Interviewer: The target is a DUF4365 domain-containing protein from Oxalobacteraceae, and the site spans a helical face with neighbouring strands and loops. The binder is an antibody Fv, numbered sequentially along each chain.

Target: MHISNQKELFNVAYVHAMAAQAGLNHGSMTIDDDSLDLIIAGKGFGQNGGLRNPQMHLQLKCTSQDLISGEYIKFPLSMKNYDDLRATNVVAPCYLVVLVVPEDVKSWAHHDSHSMILNHCCYWVSLKGMPSSHNTGKIVVNVPLSQRLTPDAMYKLMTLASKSGVV

Starting binder: VH: EVQLVESGGGLVQPGGSLRLSCAASGFDILEYGIHWVRQAPGKGLEWVASIYELINKISYADSVKGRFTISADTSKNTAYLQMNSLRAEDTAVYYCARDLQLIYNMFRDERALDYWGQGTLVTVSS VL: DIQMTQSPSSLSASVGDRVTITCRASQSISNYLAWYQQKPGKAPKLLIYSASTLQSGVPSRFSGSRSGTDFTLTISSLQPEDFATYYCQQSYSFPWTFGQGTKVEIK

Here is the predicted structure of the unmutated complex.
């Protein structure tokens, strides 16, 4: 299996574990060009007048490169992915998700007698409403290190998806 | 319209406790940072605490750390400041205010407090 | 902590005067500076953010500028409603800090 396919599979597993802990379902998964799109769905969110079954869409990226500068991951996106993620006329919120893994595949998961650790962290950002760019190939986007995709973060993002869809 | 309304101020003895509320309308407190700023009688403004609920980021001034707790209830669109072990120097008008930036906007870091409540007076005296 | 030193602490001026208030940061804070106006018994009101950007609804007689760590609020022609206390505030790092304030009074 090519290393890029391993990164995609590991990323899906990582995000699904976070979603499961948050009590969220995954929907369909699609591969479009150099991106993996994952739909996460919620149930029972209508208590505050919002959508009962909200969705959010995650564009999954995985990197073993050291792209950290200051408080950000400086992540290069294709112009296609950038334009998809900044779109405002969408049915559900879309987020860029970047999983940072060690360079050595053998270090991606560590097991001991009590637990398993998956290295390292997932981070999320919204590009919704960002300006167009004249770049022809890629654009560097800032993914804040303060925005870790934890089960708590996923639940809060789903809560926001429910409230944003209020009829 | 964006509005913030503080409540819960009053007279309390040193060592006592109060909980302040900041009810927000016209925006979702899950999307914006909420700050508490206080002003002692005849004095300047002092930043107290902030909460960025979406990302679990909470900060406190050293003068209140360990005694005050900021929190949010997104179902009520309300932020709280729990004030314990109150001292005379905590006597002030307490304002809640909103950071003008959406929490998740990576390209805008122009931070400032664009909407303020009317303030609620806390008096700590024997 | 970043110290914000505001000057003068007070000034007296007449309607129509040009008023300048300065604020100095103890370290570089880039453009992360805001100016607020506060009238007695009222909450502060945001005038300027990002050092020089005028908040919506604020009259154009207010302006802000930066030179290094020195920041200036200018009122080009003082109006009766401008008699108030003015504060600068850095948002570069927590804890956020305010200047001591400048009271603008009728001469």
């Amino acid at each position: 299996m090519h290393i890029s396919n391993q990164k995609e599979l590991f990323n899906v597993a990582y995000v699904h574990a976070m979603a499961a802990q948050a009590g969220l379902n995954h929907g369909s998964m699609t591969i479009d060009d150099d991106s993996l799109d994952l739909i996460i769905a919620g149930k029972g969110f209508g208590q505050n007048g919002g959508l009962r079954n909200p969705q959010m869409h995650l564009q999954l990226k995985c990197t073993s490169q050291d792209l950290i500068s200051g408080e950000y991951i400086k992540f290069p996106l294709s112009m296609k992915n950038y334009d998809d993620l900044r779109a405002t006329n969408v049915v559900a919120p879309c987020y860029l998700v970047v999983l940072v893994v060690p360079e050595d595949v053998k270090s991606w998961a560590h097991h001991d007698s009590h637990s398993m650790i998956l290295n390292h962290c997932c981070y999320w950002v919204s590009l919704k409403g960002m300006p167009s760019s004249h770049n022809t190939g890629k654009i560097v986007v800032n993914v804040p290190l303060s925005q870790r995709l934890t089960p708590d973060a996923m639940y809060k993002l789903m809560t926001l998806a429910s409230k944003s869809g209020v009829v | 319209e964006v509005q913030l309304v503080e409540s819960g101020g009053g007279l309390v003895q040193p060592g006592g406790s109060l909980r302040l509320s900041c009810a927000a309308s016209g925006f979702d407190i899950l999307e914006y940072g909420i700050h508490w700023v206080r002003q002692a009688p005849g004095k300047g403004l002092e930043w107290v605490a902030s909460i960025y609920e979406l990302i679990n980021k909470i900060s406190y001034a050293d003068s209140v750390k360990g005694r005050f707790t900021i929190s949010a209830d997104t179902s009520k669109n309300t932020a709280y400041l729990q004030m314990n072990s109150l001292r005379a120097e905590d006597t002030a008008v307490y304002y809640c205010a909103r950071d003008l930036q959406l929490i998740y906007n990576m390209f805008r870091d122009e931070r400032a407090l664009d909407y303020w409540g009317q303030g609620t007076l806390v008096t700590v005296s024997s | 902590d970043i110290q914000m030193t505001q000057s003068p602490s007070s000034l007296s001026a007449s309607v129509g005067d040009r008023v300048t208030i300065t604020c100095r940061a103890s370290q570089s804070i880039s453009n992360y500076l805001a100016w607020y106006q506060q009238k007695p018994g009222k909450a502060p009101k945001l005038l300027i953010y990002s050092a020089s950007t005028l908040q919506s609804g604020v009259p154009s007689r207010f302006s802000g500028s930066r030179s290094g760590t020195d920041f200036t609020l200018t009122i080009s022609s003082l109006q009766p409603e401008d008699f108030a206390t003015y504060y600068c505030q850095q948002s570069y790092s927590f804890p956020w800090t305010f200047g001591q304030g400048t009271k603008v009074e009728i001469k």

How do they meet?

Designer: Every structure and change in binding here is a computational prediction, unconfirmed by measurement. I label binder residues heavy or light; all others are the target's. Heavy D28 forms a salt bridge with K163, heavy E53 another with K156, and heavy L30 and L54 lie against the helical face. CDR-H3 reaches W124, V125, S126 and M130.

Interviewer: Say we engineer heavy Y104->F into the binder. Gain, loss, or no real change?

Designer: A predicted loss. This CDR-H3 tyrosine rests on W124 and S126. Phenylalanine lacks only its hydroxyl, but the variant cannot be placed reliably, so the cause is unclear.

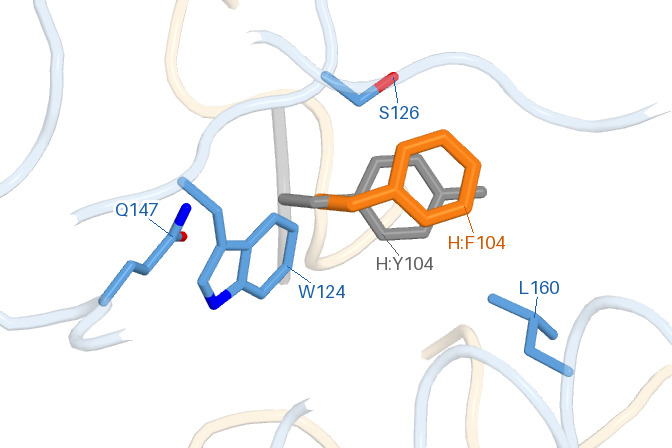
Heavy Y104->F, with the old side chain gray, the new one orange, and target W124, S126, Q147 and L160 blue. In every panel, a dashed line is a polar contact in that particular model; the discussion ignores those that don't recur across predictions.

Interviewer: Tighter or looser binding after heavy L54->F with heavy F107->L?

Designer: Much looser, as modelled. Heavy L54, in CDR-H2, nestles among W124, K156 and L157, while heavy F107 meets M130. A ring might crowd the leucine's niche, but the pose is uncertain and either substitution could be responsible.

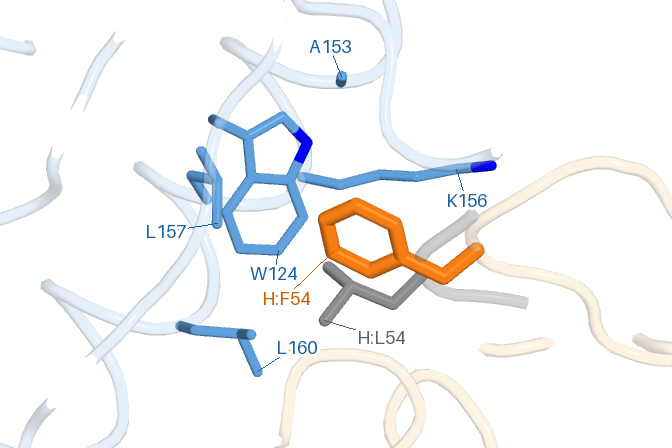
Heavy L54->F with target W124, K156, L157 and L160.

Interviewer: Does heavy M106->I with heavy F107->M lose or gain affinity against the current lead?

Designer: It is predicted to lose affinity. The original residues contact V125 and M130, respectively. Both replacements are hydrophobic too, so shape may matter, though there is no dependable structure to show how.

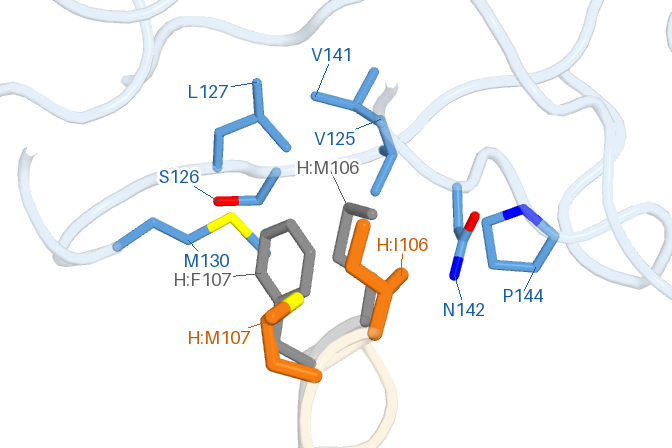
Heavy M106->I and F107->M with target V125, L127, M130 and N142.

Interviewer: Suppose we introduce heavy E53->S and heavy F107->Y. Gain or loss?

Designer: A computed loss. Serine cannot reproduce the glutamate's salt bridge to K156, and tyrosine adds a polar group to the ring beside M130. Either could hurt, but the new arrangement is unresolved.

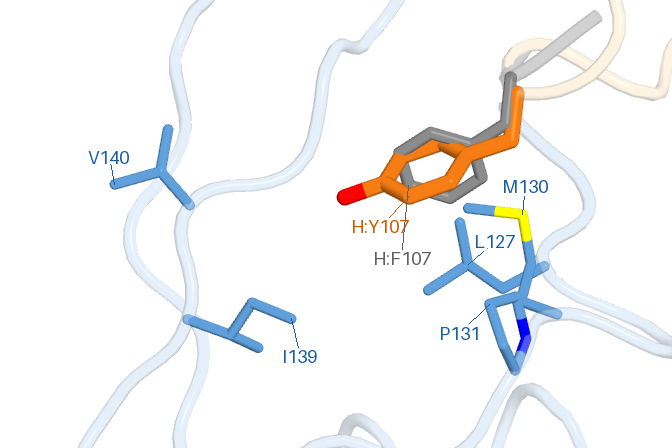
Heavy F107->Y with target L127, M130 and P131.

Interviewer: Tighter or looser after heavy I103->Q?

Designer: Looser, by prediction. This CDR-H3 isoleucine only grazes Q147, and the variant has no trustworthy pose, so the contacts do not explain it.

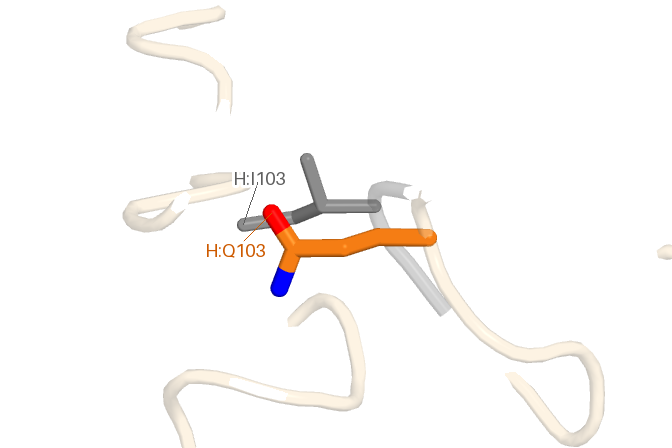
Heavy I103->Q, with no target residue near enough to draw.

Interviewer: Does heavy F107->A lose or gain affinity?

Designer: It gains a great deal of predicted affinity and becomes the current lead. The ring's contact with M130 goes, and alanine just brushes V125, L127 and N142. Meanwhile heavy N105 gains a hydrogen bond to the K128 backbone. Removing bulk may let the loop settle more favorably.

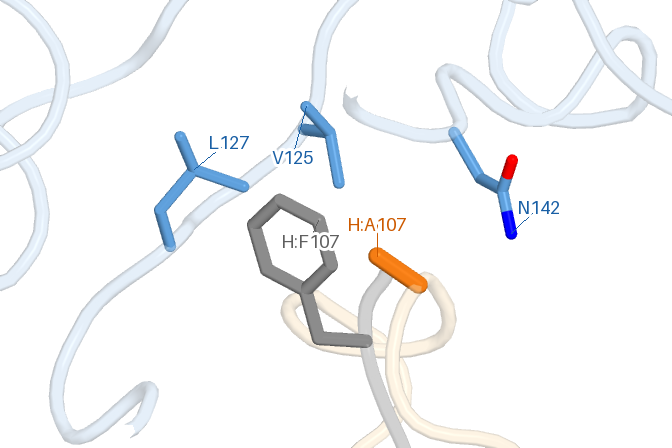
Heavy F107->A, with the old binder overlaid on the new pose, beside target V125, L127 and N142.

Interviewer: Say we add heavy I55->R and heavy N56->D. Gain, loss, or no real change?

Designer: A large predicted loss. In CDR-H2, arginine keeps isoleucine's contact with Q147 and adds a hydrogen bond to S146. The asparagine hydrogen-bonds to both D152 and K156; aspartate forms a salt bridge with K156 but puts negative charge beside D152. Repulsion is plausible, though this round cannot separate the substitutions.

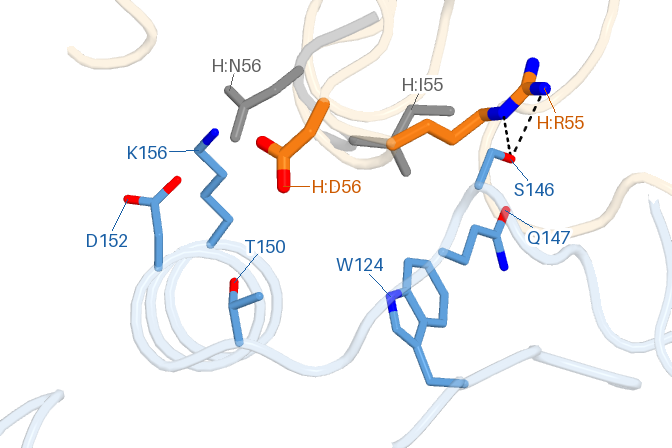
Heavy I55->R and N56->D with target S146, Q147, D152 and K156.

Interviewer: Tighter or looser after heavy E31->K and heavy E53->Y?

Designer: Far looser in the prediction. The lysine, in CDR-H1, touches L160 as the glutamate does. Tyrosine preserves the packing and backbone hydrogen bond with K156 but forfeits the salt bridge. Together they also make the binder more positive near a lysine-bearing helix, which probably suits it poorly.

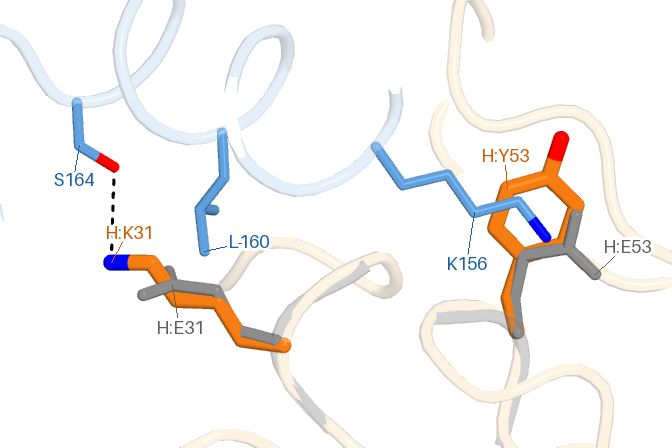
Heavy E53->Y and E31->K with target K156, L160 and S164.

Interviewer: Does heavy Y104->G with heavy N105->H lose or gain affinity?

Designer: It gains predicted affinity, and both carry forward. Glycine gives up tyrosine's packing on W124, S126 and L160 but retains the backbone-to-backbone hydrogen bond with S126. Histidine stays against S126 and hydrogen-bonds to it, replacing asparagine's bond to K128. Heavy M106 also picks up L127, M130 and N142. The loop seems to fit better, though neither substitution can take sole credit.

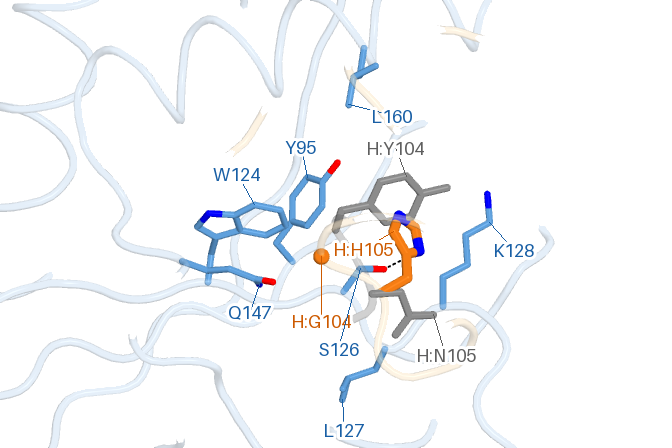
Heavy Y104->G and N105->H with target W124, S126, L127 and K128.

Interviewer: Suppose we put in heavy I58->T. Gain or loss?

Designer: A modelled loss. Neither residue at this CDR-H2 position makes lasting contact with the target. Heavy D28 gains packing on K163 and heavy A107 loses it on G129, so the effect is presumably indirect.

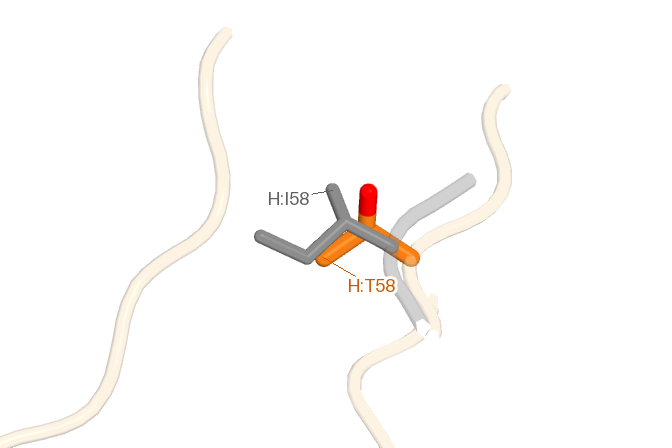
Heavy I58->T, with no target residue within drawing range.

Interviewer: Tighter or looser after light F94->Y?

Designer: Looser, as computed. This CDR-L3 position has no stable hold on the target with either ring. Heavy H105 gains contact with K128 while heavy A107 leaves G129, which offers no clear explanation.

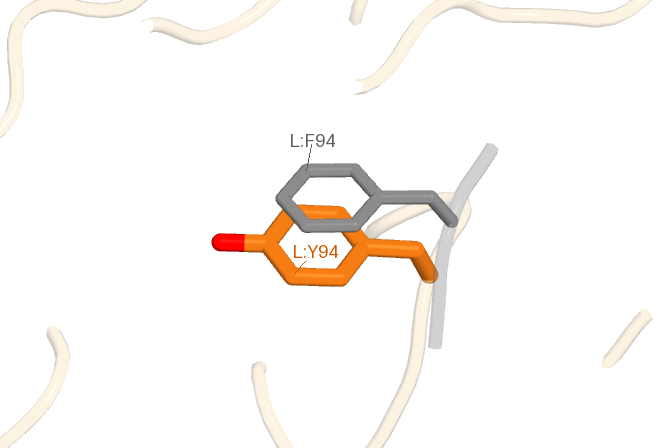
Light F94->Y, with no target residue close enough to show.

Interviewer: Does heavy I58->T with heavy M106->L lose or gain affinity?

Designer: It is predicted to gain, and the pair joins the current lead. Threonine still makes no steady contact. Leucine keeps methionine's packing on V125, L127 and M130 and its backbone bond with S126, while dropping V141 and N142. Since the threonine alone is unfavorable, leucine probably drives the gain, perhaps because a less flexible side chain suits this hydrophobic patch.

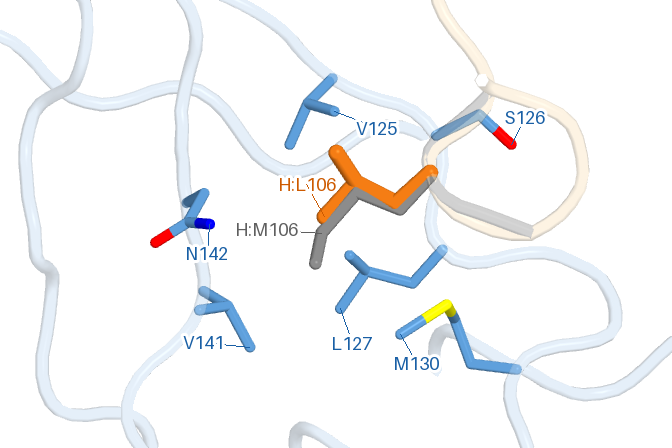
Heavy M106->L with target V125, S126, L127 and M130.

Interviewer: Say we engineer in heavy G104->P and light F94->Y. Gain, loss, or no real change?

Designer: A large computed loss. Proline keeps glycine's bond to S126 and adds contact with W124, while the tyrosine stays uninvolved. However, heavy L106 loses its own S126 bond and its L127 contact, and heavy L54 leaves L160. The rigid proline may distort the loop.

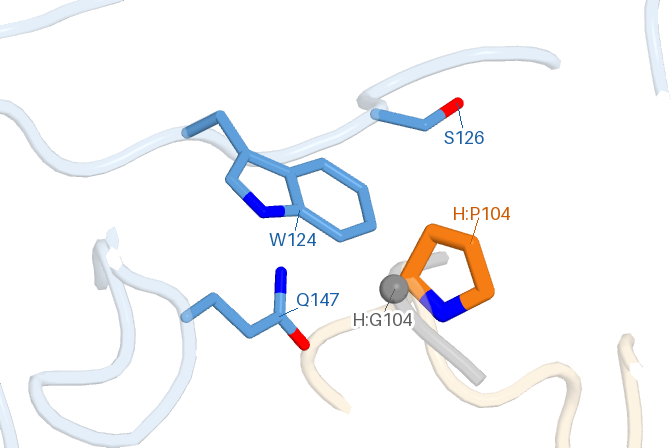
Heavy G104->P with target W124, S126 and Q147.

Interviewer: Tighter or looser after heavy I55->R alone?

Designer: Much looser, by prediction. Where isoleucine simply leans on Q147, arginine hydrogen-bonds to S146 and Q147, and polar contacts appear elsewhere, including a salt bridge from heavy R111 to E71. But heavy L54 loses L160, and heavy L106 loses V125 and L127. The added polar contacts apparently cannot repay the lost hydrophobic packing.

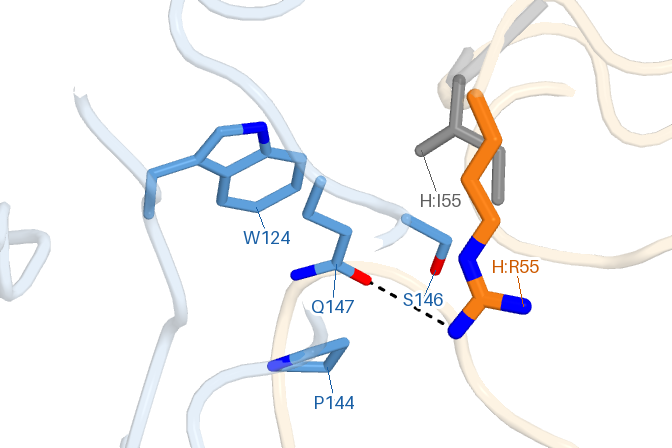
Heavy I55->R with target W124, P144, S146 and Q147.

Interviewer: Does heavy G104->P with heavy H105->Y lose or gain affinity?

Designer: Its predicted affinity falls sharply. Both positions lose their hydrogen bonds to S126, as does heavy L106. Proline only skims the target, and tyrosine lies on M130, while heavy A107 comes away from G129 and M130. The pair seems to unseat the loop.

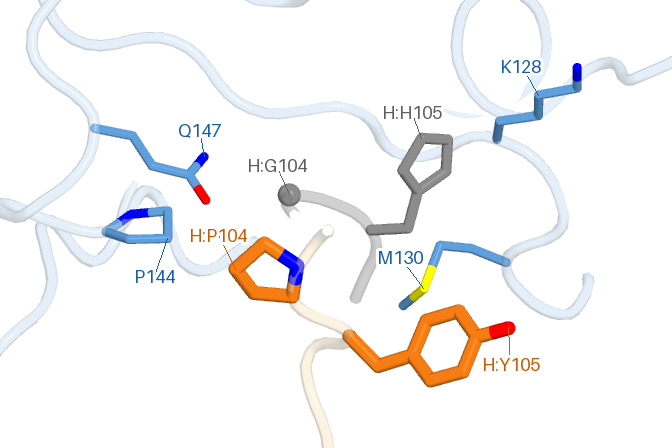
Heavy G104->P and H105->Y, with the old binder overlaid on the new pose, beside target K128, M130, P144 and Q147.

Interviewer: Suppose we make heavy G104->P by itself. Gain or loss?

Designer: A large predicted loss. Proline meets W124, but glycine's bond to S126 is gone and the binder shifts. Heavy L106 loses V125, L127 and its backbone bond with S126. That last bond disappears in every variant with this proline, suggesting that its constrained backbone misaligns the residues that follow.

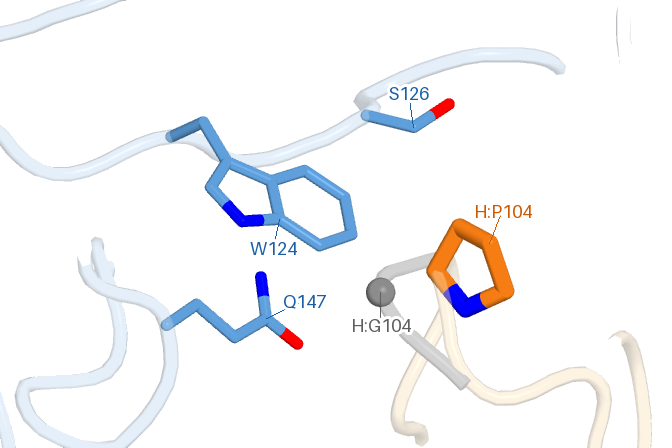
Heavy G104->P alone, with target W124, S126 and Q147.

Interviewer: Tighter or looser after heavy E31->D and heavy L106->P?

Designer: Far looser, as modelled. The shorter aspartate scarcely reaches L160, although heavy D28 now touches it. Proline still covers V125, L127 and M130, but it has no backbone amide hydrogen, and the S126 bond vanishes. Heavy A107 also loses G129 and M130. The missing bond is a likely cause, though neither substitution is isolated.

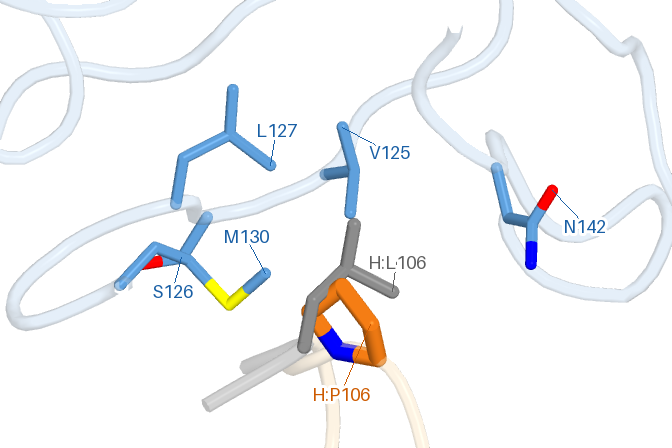
Heavy L106->P with target V125, S126, L127 and M130.

Interviewer: Which design comes out best overall?

Designer: The one carrying heavy I58->T, Y104->G, N105->H, M106->L and F107->A, with the light chain unchanged. It is predicted to bind far better than the start, and its interface is modelled with confidence.

Final binder: VH: EVQLVESGGGLVQPGGSLRLSCAASGFDILEYGIHWVRQAPGKGLEWVASIYELINKTSYADSVKGRFTISADTSKNTAYLQMNSLRAEDTAVYYCARDLQLIGHLARDERALDYWGQGTLVTVSS VL: DIQMTQSPSSLSASVGDRVTITCRASQSISNYLAWYQQKPGKAPKLLIYSASTLQSGVPSRFSGSRSGTDFTLTISSLQPEDFATYYCQQSYSFPWTFGQGTKVEIK

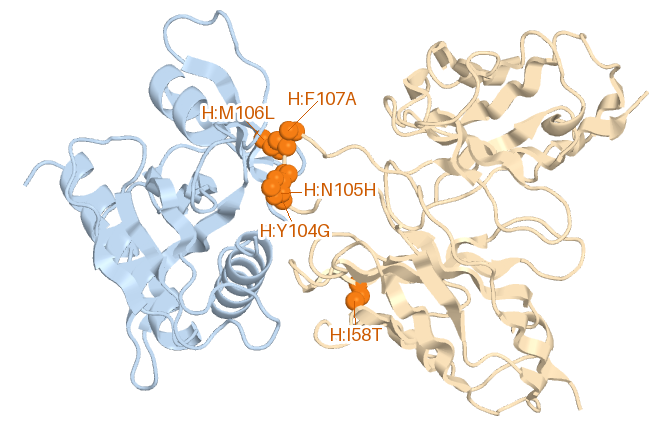
The whole final complex, with the target pale blue, the binder pale orange, and side chains that differ from the start as orange spheres.

Interviewer: What does this target want from a binder?

Designer: The predictions favor a heavy-chain grip on two areas. At the helical face, they favor acidic heavy D28 and E53 opposite K163 and K156, leucines at heavy 30 and 54 for packing, and neutral heavy N56 bridging D152 and K156. Those preferences rest on contacts and paired substitutions, so they are less certain. Beside Q147, heavy 55 does much better as isoleucine than as arginine.

From V125 to M130, they favor a CDR-H3 whose backbone pairs with S126: glycine at heavy 104 together with a hydrogen-bonding histidine at heavy 105, leucine at heavy 106 on the hydrophobic patch, and a small alanine at heavy 107. They argue against proline at heavy 104 and, more tentatively, proline at heavy 106, bulk at heavy 107, an acid beside D152, or giving up the K156 salt bridge.